# Minibinder variants against GreA

## The starting design and how it sat

The target is the bacterial transcription elongation factor GreA, which helps stalled RNA polymerase resume work. The binder is a minibinder of 63 residues. Structures and binding effects on this page alike are computational inferences; none was observed in an experiment.

Target sequence: MRQGLQIKQPAPILFTQAGYAQLKVKREELLAKREEVLIALQRAREMGDLSENGAYTAARFELGNTDRELRRVEHNLKYGKVIEPTRDGVIGFGSVVTVELKGQEYTYTLVGTEESDPQKNILSLESPIGRALQGKREGEMARVIMPDRELEYQVKKIL

Starting design: DDEDEDKQDLELLLIQLKLILYEFKARMKRDKDMGDEEGYEKDKKDYNKIYEIYKKVKKLLDN

Predicted starting complex, target first:
Amino acid sequence: MRQGLQIKQPAPILFTQAGYAQLKVKREELLAKREEVLIALQRAREMGDLSENGAYTAARFELGNTDRELRRVEHNLKYGKVIEPTRDGVIGFGSVVTVELKGQEYTYTLVGTEESDPQKNILSLESPIGRALQGKREGEMARVIMPDRELEYQVKKIL
Amino acid sequence: DDEDEDKQDLELLLIQLKLILYEFKARMKRDKDMGDEEGYEKDKKDYNKIYEIYKKVKKLLDN
């Protein structure tokens, strides 16, 4: 029995509307940077052998980096899907949540891994705190299970 | 008193740093699963920066 090849559709890359808009901005910035790098590359070629070795190599390196970043952004734009957060009082994708641990408040934004920025408290729903918070409502306790400890946060506010 | 509050602050900071480290670990796993070598190296670099901070805070707490 011959089986036809079925192209399995890749899972969509989930984005907030703000995150997807930022991809578009980043693409335009990279295109503008690419134009500047191409000008620098042309100037390096015109300057002669000694200058061309250093300046040319630097411009080639920068073009390569710019093109790699551009391909990544274009991939995310092509396969990205905007998901709107629900406003039903339940923590989910795109939620901004204030929680409390031992008298200290923390505010997290819960997104997919592609948009996460841990240093800005933008965390994935697949993280330990994201898994614990998903499905919770204001006033509920969320038990964050990490390999070496358990933490109990109280949901204070869903923005 | 003040010393006890300082220790509690350091402990809470360690917890926050650990959450950040776990998030970078998750990003690295996704990068690897997706074959994104450039993203993996960037996330690893950021992980290492946070890990150095974590070690410094832990040393302060242990002293």

The binder met the target mainly through its long helix 1. Near the start of that helix, Leu12 and Ile15 lay against the target's Leu101, while Gln16 reached Tyr106 and Tyr108. Further along, Tyr22 sat by the target's Pro128, Met146 and Pro147, Glu23 hydrogen-bonded around Ser116 and Ser124, and Phe24 covered Pro118 and Gln119. Arg30 paired with the target's Glu114, and Asp36, in the turn, with its Arg72. Helix 2 added little beyond Ile50 against Gln119.

## Along helix 1 and across to helix 2

The first variant carried four mutations: Leu12 to Trp, Ile15 to Tyr, Ile20 to Tyr and Arg30 to Gln. The old residues touched, in turn, the target's Leu101 and Lys102; Leu101 and Leu151; Pro118; and Thr113 with Glu114, the last through a salt bridge. Computed binding went down sharply, and the starting design stayed the reference. The model did not settle on a docked arrangement, so there were no new contacts to read. Three larger aromatic side chains may have been too much for a closely fitted surface, but the variant cannot say which mutation did the harm.

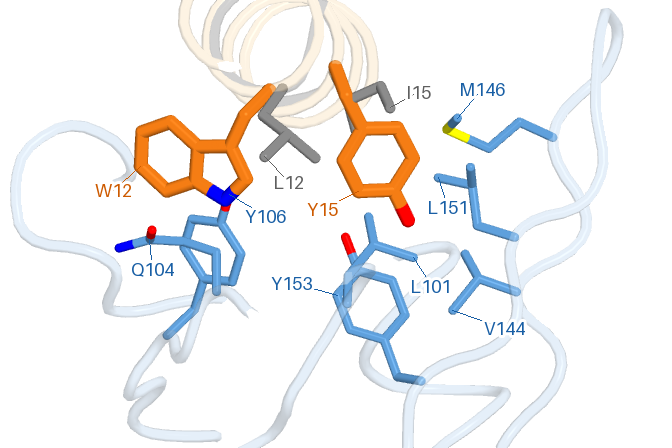
Leu12 to Trp and Ile15 to Tyr laid onto the earlier design's pose, with old side chains gray, new ones orange, and target residues including Leu101, Tyr106 and Leu151 blue. Throughout, dashed lines are the polar contacts of just the one model drawn; only those that persist from model to model count as bonds in the text.

The next variant changed one residue on helix 2, Asp46 to Ile. Asp46 only grazed the target's Gln119. Even so, predicted affinity fell steeply, and the mutation was dropped. Again the model gave no reliable placement. So slight a contact does not explain so large a drop; a greasy side chain in place of a charged one may have been unwelcome here for reasons beyond the interface.

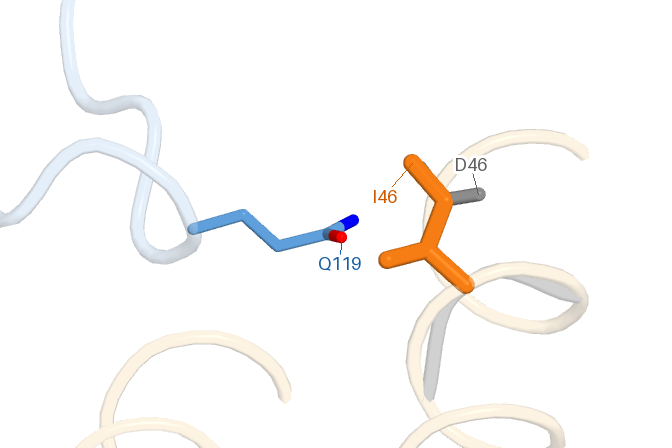
Asp46 to Ile laid onto the earlier design's pose, near the target's Gln119.

## The middle of helix 1

Tyr22 to Ala removed a large aromatic side chain that rested on the target's Pro128, Met146 and Pro147. The mutation was predicted to destabilize the complex severely, and it was not kept. No trustworthy docked pose came out. Alanine is far too small to cover the same greasy patch, which is a likely reason for the loss.

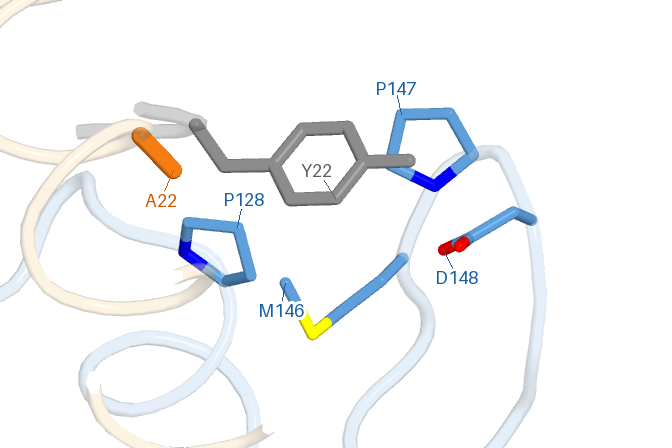
Tyr22 to Ala, near the target's Pro128, Met146, Pro147 and Asp148.

Two positions further on, Phe24 to Tyr changed a ring that covered the target's Pro118 and Gln119. Computed binding went up, and this variant became the best design so far. Tyr24 kept both contacts and added a hydrogen bond to Gln119, while the binder's Asp31 gained a salt bridge with the target's Arg72. The tyrosine hydroxyl probably helped by giving polar Gln119 a partner without giving up the ring.

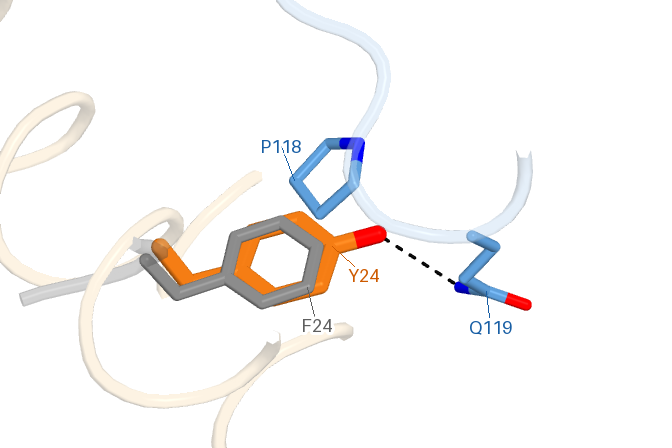
Phe24 to Tyr, near the target's Pro118 and Gln119.

Two mutations came next on that design: Gln16 to Thr and Glu23 to Thr. Gln16 touched the target's Tyr106 and hydrogen-bonded to Tyr108. Glu23 hydrogen-bonded to Ser116 and to both the side chain and backbone of Ser124, and lay against Pro118 and Leu123. Predicted affinity fell by a wide margin, so the best design so far was unchanged. The model offered no dependable pose. Threonine is polar but shorter than either original residue, so lost reach is a plausible cause; the pair leaves the blame unassigned.

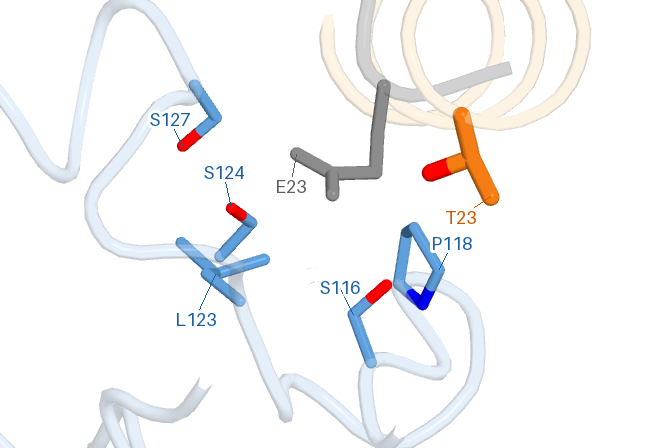
Glu23 to Thr, near the target's Ser116, Pro118, Leu123, Ser124 and Ser127.

Glu23 to Leu then tested that position alone, starting from the same hydrogen bonds to the target's Ser116 and Ser124. It was predicted to destabilize the complex badly, and glutamate stayed. Leu23 touched only Pro118. Contacts also disappeared elsewhere: Ile15 with the target's Leu101, Lys18 with Met146, and Arg30 with Glu114. Leucine is similar in bulk but cannot hydrogen-bond through its side chain, which probably left the two serines without a partner.

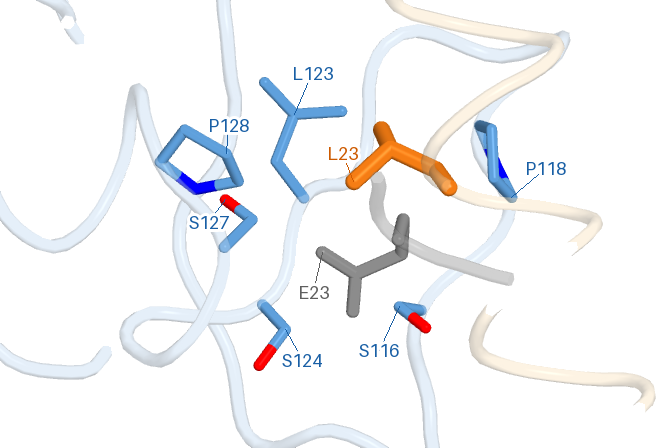
Glu23 to Leu, near the target's Ser116, Pro118, Leu123, Ser124, Ser127 and Pro128.

## The end of helix 1 and the start of helix 2

Met34 to Phe changed a side chain that leaned on the target's His75. With it, computed binding went up, and the mutation joined Tyr24 in the best design so far. Phe34 lay against both Arg72 and His75. Gly35 gained a hydrogen bond from its backbone to the target's Arg68, although Glu23 lost its bond to the Ser124 side chain. A broad, flat ring probably suited the neighboring histidine and arginine better than methionine did.

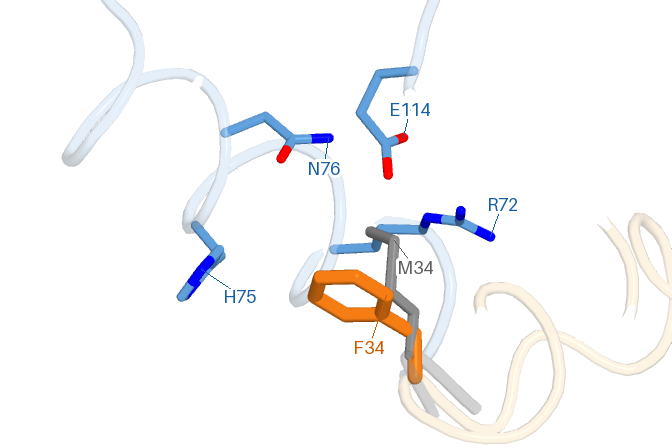
Met34 to Phe, with the old binder laid onto the new pose, near the target's Arg72, His75, Asn76 and Glu114.

Two helix 2 mutations followed together, Glu37 to Lys and Asp46 to Asn. Glu37 lay at the edge of the target's Phe61, Asn65 and Arg68, and Asp46 at the edge of Gln119. Predicted affinity hardly moved, and neither mutation was carried forward. Lys37 brushed only Asn65, and Asn46 met Gln119 as lightly as before. Such slight contacts, before and after, fit a flat result. Asn46, polar like the original, did not repeat the collapse seen with isoleucine.

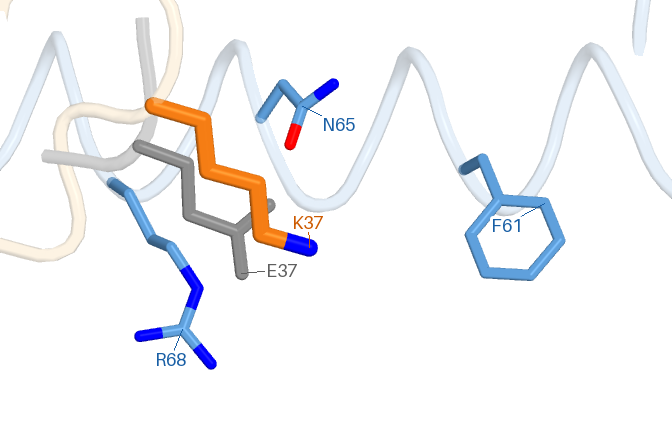
Glu37 to Lys, near the target's Phe61, Asn65 and Arg68.

The following variant combined Glu23 to Ala with Phe34 to Met, a return to the earlier residue at position 34. Glu23 still hydrogen-bonded to the target's Ser116 and the backbone of Ser124; Phe34 covered Arg72 and His75. Computed binding dropped heavily, and both old residues stayed. Ala23 touched only Pro118, Met34 only His75, and Gly35 lost its bond to Arg68. Alanine, like leucine, has no side-chain group for hydrogen bonding, which may account for much of the damage, though the two changes were not separated.

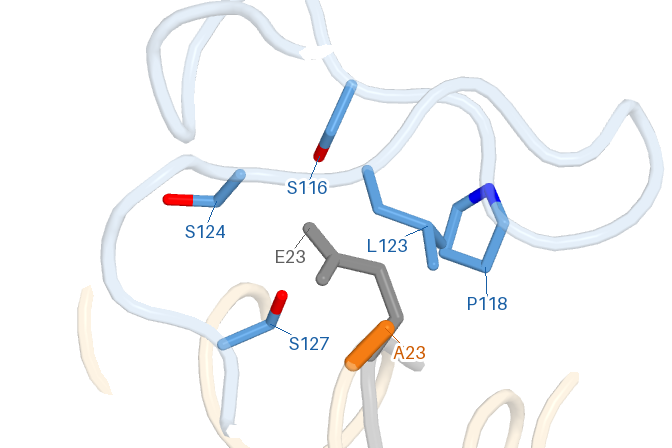
Glu23 to Ala, near the target's Ser116, Pro118, Leu123, Ser124 and Ser127.

## The Leu101 strand and the turn

Leu12 to Thr replaced a greasy side chain resting on the target's Leu101 and Lys102. Predicted affinity stayed about level, and leucine was retained. Thr12 kept those contacts, added Gln104, and hydrogen-bonded through its backbone to Tyr106; the binder's Asp9 also bonded to Gln104. The new polar contacts may have offset the smaller greasy surface.

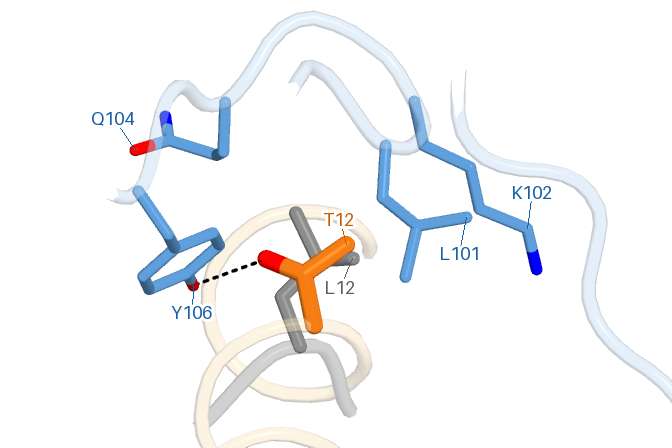
Leu12 to Thr, near the target's Leu101, Lys102, Gln104 and Tyr106.

Ile15 to Val shortened a side chain set between the target's Leu101 and Leu151. This too made no real difference to computed binding, and isoleucine remained. Val15 held on to Leu151 but not Leu101, while Leu12 picked up Gln104. The two residues are close in size and equally greasy, so a small effect is unsurprising.

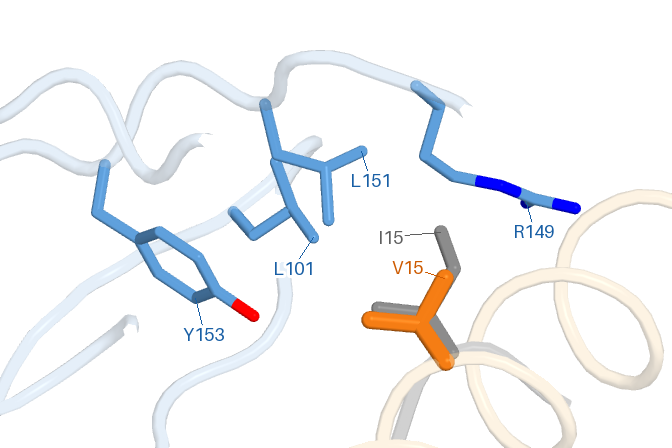
Ile15 to Val, near the target's Leu101, Arg149, Leu151 and Tyr153.

In the turn, Gly35 to Pro altered a residue whose backbone hydrogen-bonded to the target's Arg68. The variant was predicted to destabilize the complex, and glycine stayed. Pro35 skimmed Arg68 without the bond. Glu23 and Arg27 gained hydrogen bonds to the target's Ser124 and the backbone of Thr113, but these did not make up the difference. Proline's rigid ring probably suited this turn less well than flexible glycine.

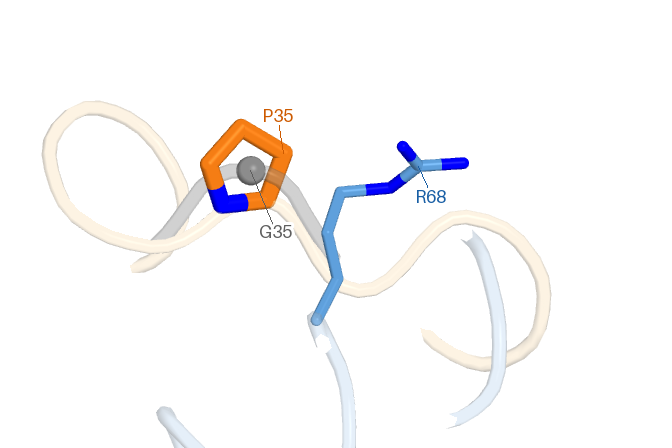
Gly35 to Pro, near the target's Arg68.

## Back along helix 1

Leu13 to Ile concerned a residue with no lasting contact with the target. Computed binding was essentially unchanged, and leucine was kept. Ile13 made no lasting contact either, though Gln16 gained a hydrogen bond to the target's Tyr153. Swapping similar greasy residues away from the interface would be expected to matter little.

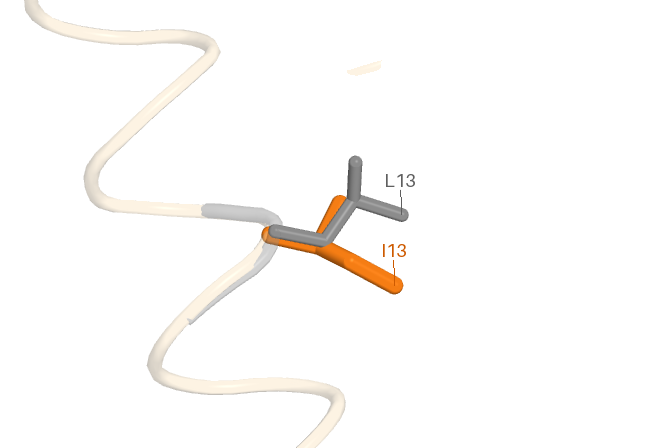
Leu13 to Ile, at a position with no target residue close enough to be drawn.

Leu12 to Lys and Arg30 to Lys were tried together. Leu12 rested on the target's Leu101 and Lys102; Arg30 had its salt bridge to Glu114, with the like-charged Arg72 close by. The pair left predicted affinity about where it was, and neither went forward. Lys12 hydrogen-bonded to the backbone of Lys102 and touched Gln104, while Lys30 kept only Thr113. Gln16 and Glu23 gained hydrogen bonds to Tyr153 and Ser124, but Gln8 lost its own to the backbone of Lys102. These gains and losses may have roughly canceled.

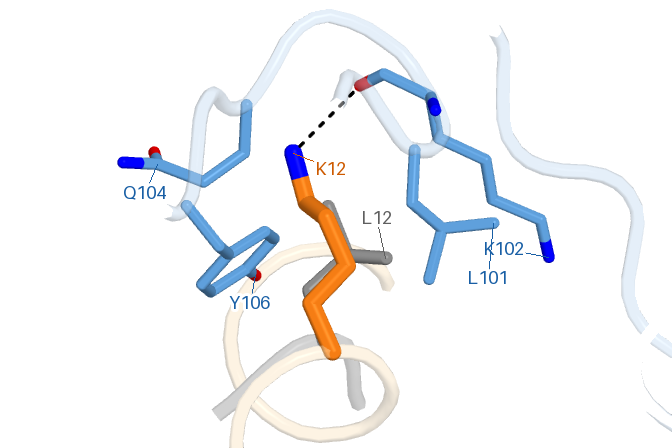
Leu12 to Lys, near the target's Leu101, Lys102, Gln104 and Tyr106.

Glu23 to Leu then returned, this time on the design that also carried Phe34. Glu23 was bonded to the target's Ser116 and the backbone of Ser124. Predicted affinity again fell drastically, and glutamate remained. This time the model found no convincing pose at all. The likely reason is unchanged: leucine cannot replace the hydrogen bonds.

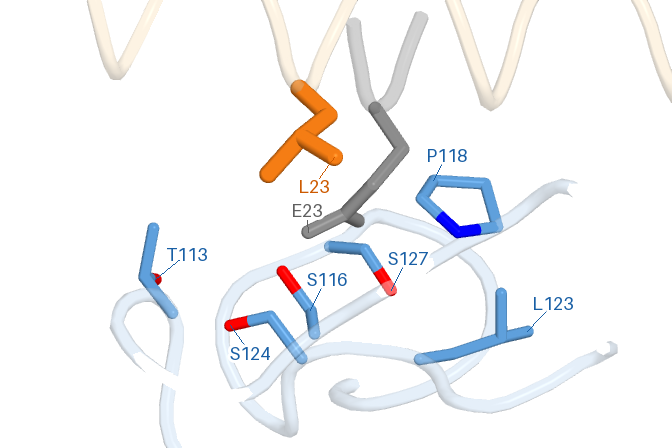
Glu23 to Leu, near the target's Thr113, Ser116, Pro118, Leu123, Ser124 and Ser127.

## Positions 26, 38 and 30

Ala26 to Leu and Glu38 to Arg were made together. Ala26 had no lasting target contact, and Glu38 sat near the target's Glu69, a like charge. Computed binding went up, and both mutations entered the best design so far. Leu26 reached Glu126 and Ser127. Arg38 formed a salt bridge with Glu62 and lay on Asn65, despite having Lys33 nearby. Replacing a repulsion with an attraction probably helped at position 38, but the share owed to each mutation is unknown.

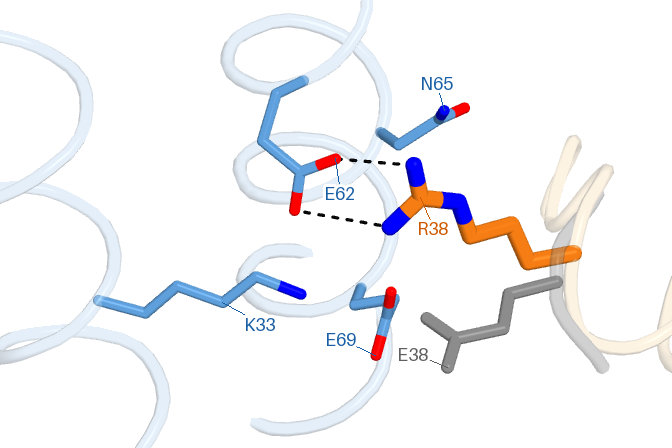
Glu38 to Arg, near the target's Lys33, Glu62, Asn65 and Glu69.

Arg30 to Ser removed a salt bridge to the target's Glu114, along with contact with Thr113 and a nearby like charge, Arg72. Predicted affinity barely changed, and arginine was kept. Ser30 hydrogen-bonded to both Arg72 and Glu114. Losing the salt bridge may have been balanced by those bonds and by relief from the like charge.

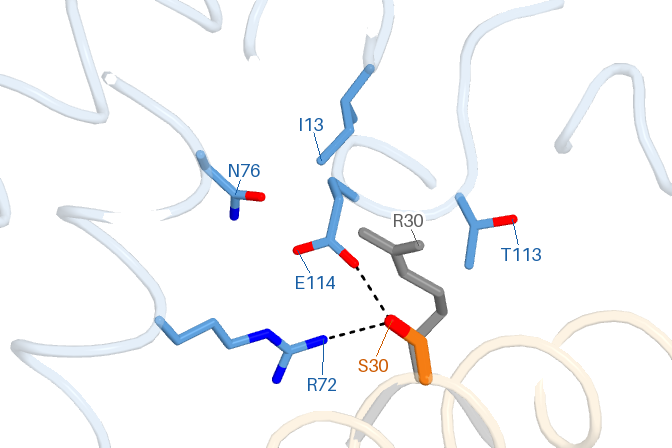
Arg30 to Ser, near the target's Ile13, Arg72, Asn76, Thr113 and Glu114.

## The face near Met146 and Arg149

This variant joined four mutations: Leu14 to Glu, Lys18 to Gln, Leu19 to Ile and Glu23 to Asn. Leu14 had no lasting contact. Lys18 touched the target's Met146 and paired with Asp148, Leu19 lay on Ile129 and Met146, and Glu23 held its hydrogen bonds to Ser116 and Ser124. Together they were predicted to stabilize the complex, and all four were adopted. Glu14 formed a salt bridge with Arg149, though near the like-charged Asp148. Gln18 hydrogen-bonded to both of those residues, and Ile19 touched Leu123 and Ile129. Asn23 lost the bonds to the serine side chains but kept the one to the backbone of Ser124. Better-matched charge and polarity around Arg149 may explain the gain, which cannot be divided among the four.

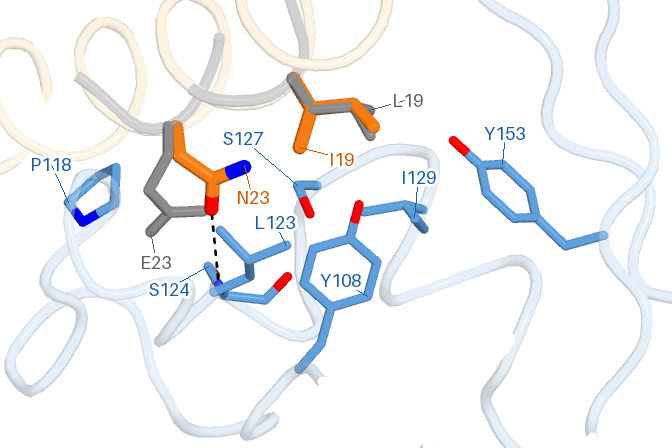
Glu23 to Asn and Leu19 to Ile, near the target's Tyr108, Pro118, Leu123, Ser124, Ser127, Ile129 and Tyr153.

## The complete design

That last variant was the overall best, with computed binding far above the starting design. It carried Glu14, Gln18, Ile19, Asn23, Tyr24, Leu26, Phe34 and Arg38.

Final design: DDEDEDKQDLELLEIQLQIILYNYKLRMKRDKDFGDERGYEKDKKDYNKIYEIYKKVKKLLDN

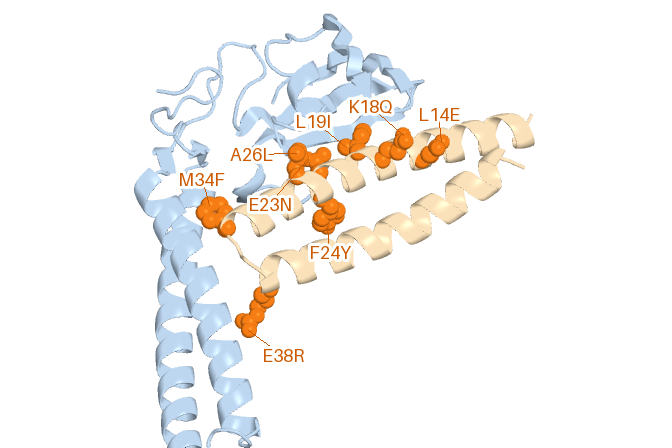
The whole final complex, with the target pale blue, the binder pale orange, and the side chains that differ from the start shown as orange spheres.

## What this target wants from a binder

The predictions favored a helix that is greasy where it meets greasy patches and polar where it meets the target's serines and charges. Position 23 was the most telling. Glutamate and asparagine, which both hydrogen-bonded to the backbone of the target's Ser124, appeared in the leading designs. Leucine failed there twice on its own; alanine and threonine failed alongside other changes.

Position 22 called for a large aromatic rather than alanine, beside Pro128. Tyrosine was favored over phenylalanine at 24, by Gln119, and phenylalanine over methionine at 34, by Arg72 and His75. In the turn, glycine was favored over proline at 35.

Charge seemed worth matching: arginine at 38 faced the target's Glu62, and glutamate at 14 faced Arg149. Both arrived with other mutations, so their separate value, like that of leucine at 26, glutamine at 18 and isoleucine at 19, remains open.

Other positions were forgiving. Threonine at 12, valine at 15 and serine at 30 each changed little. Large aromatics at 12, 15 and 20 are best treated with caution, since they failed only as part of a group. Isoleucine at 46 is also best avoided, although the contacts do not show why.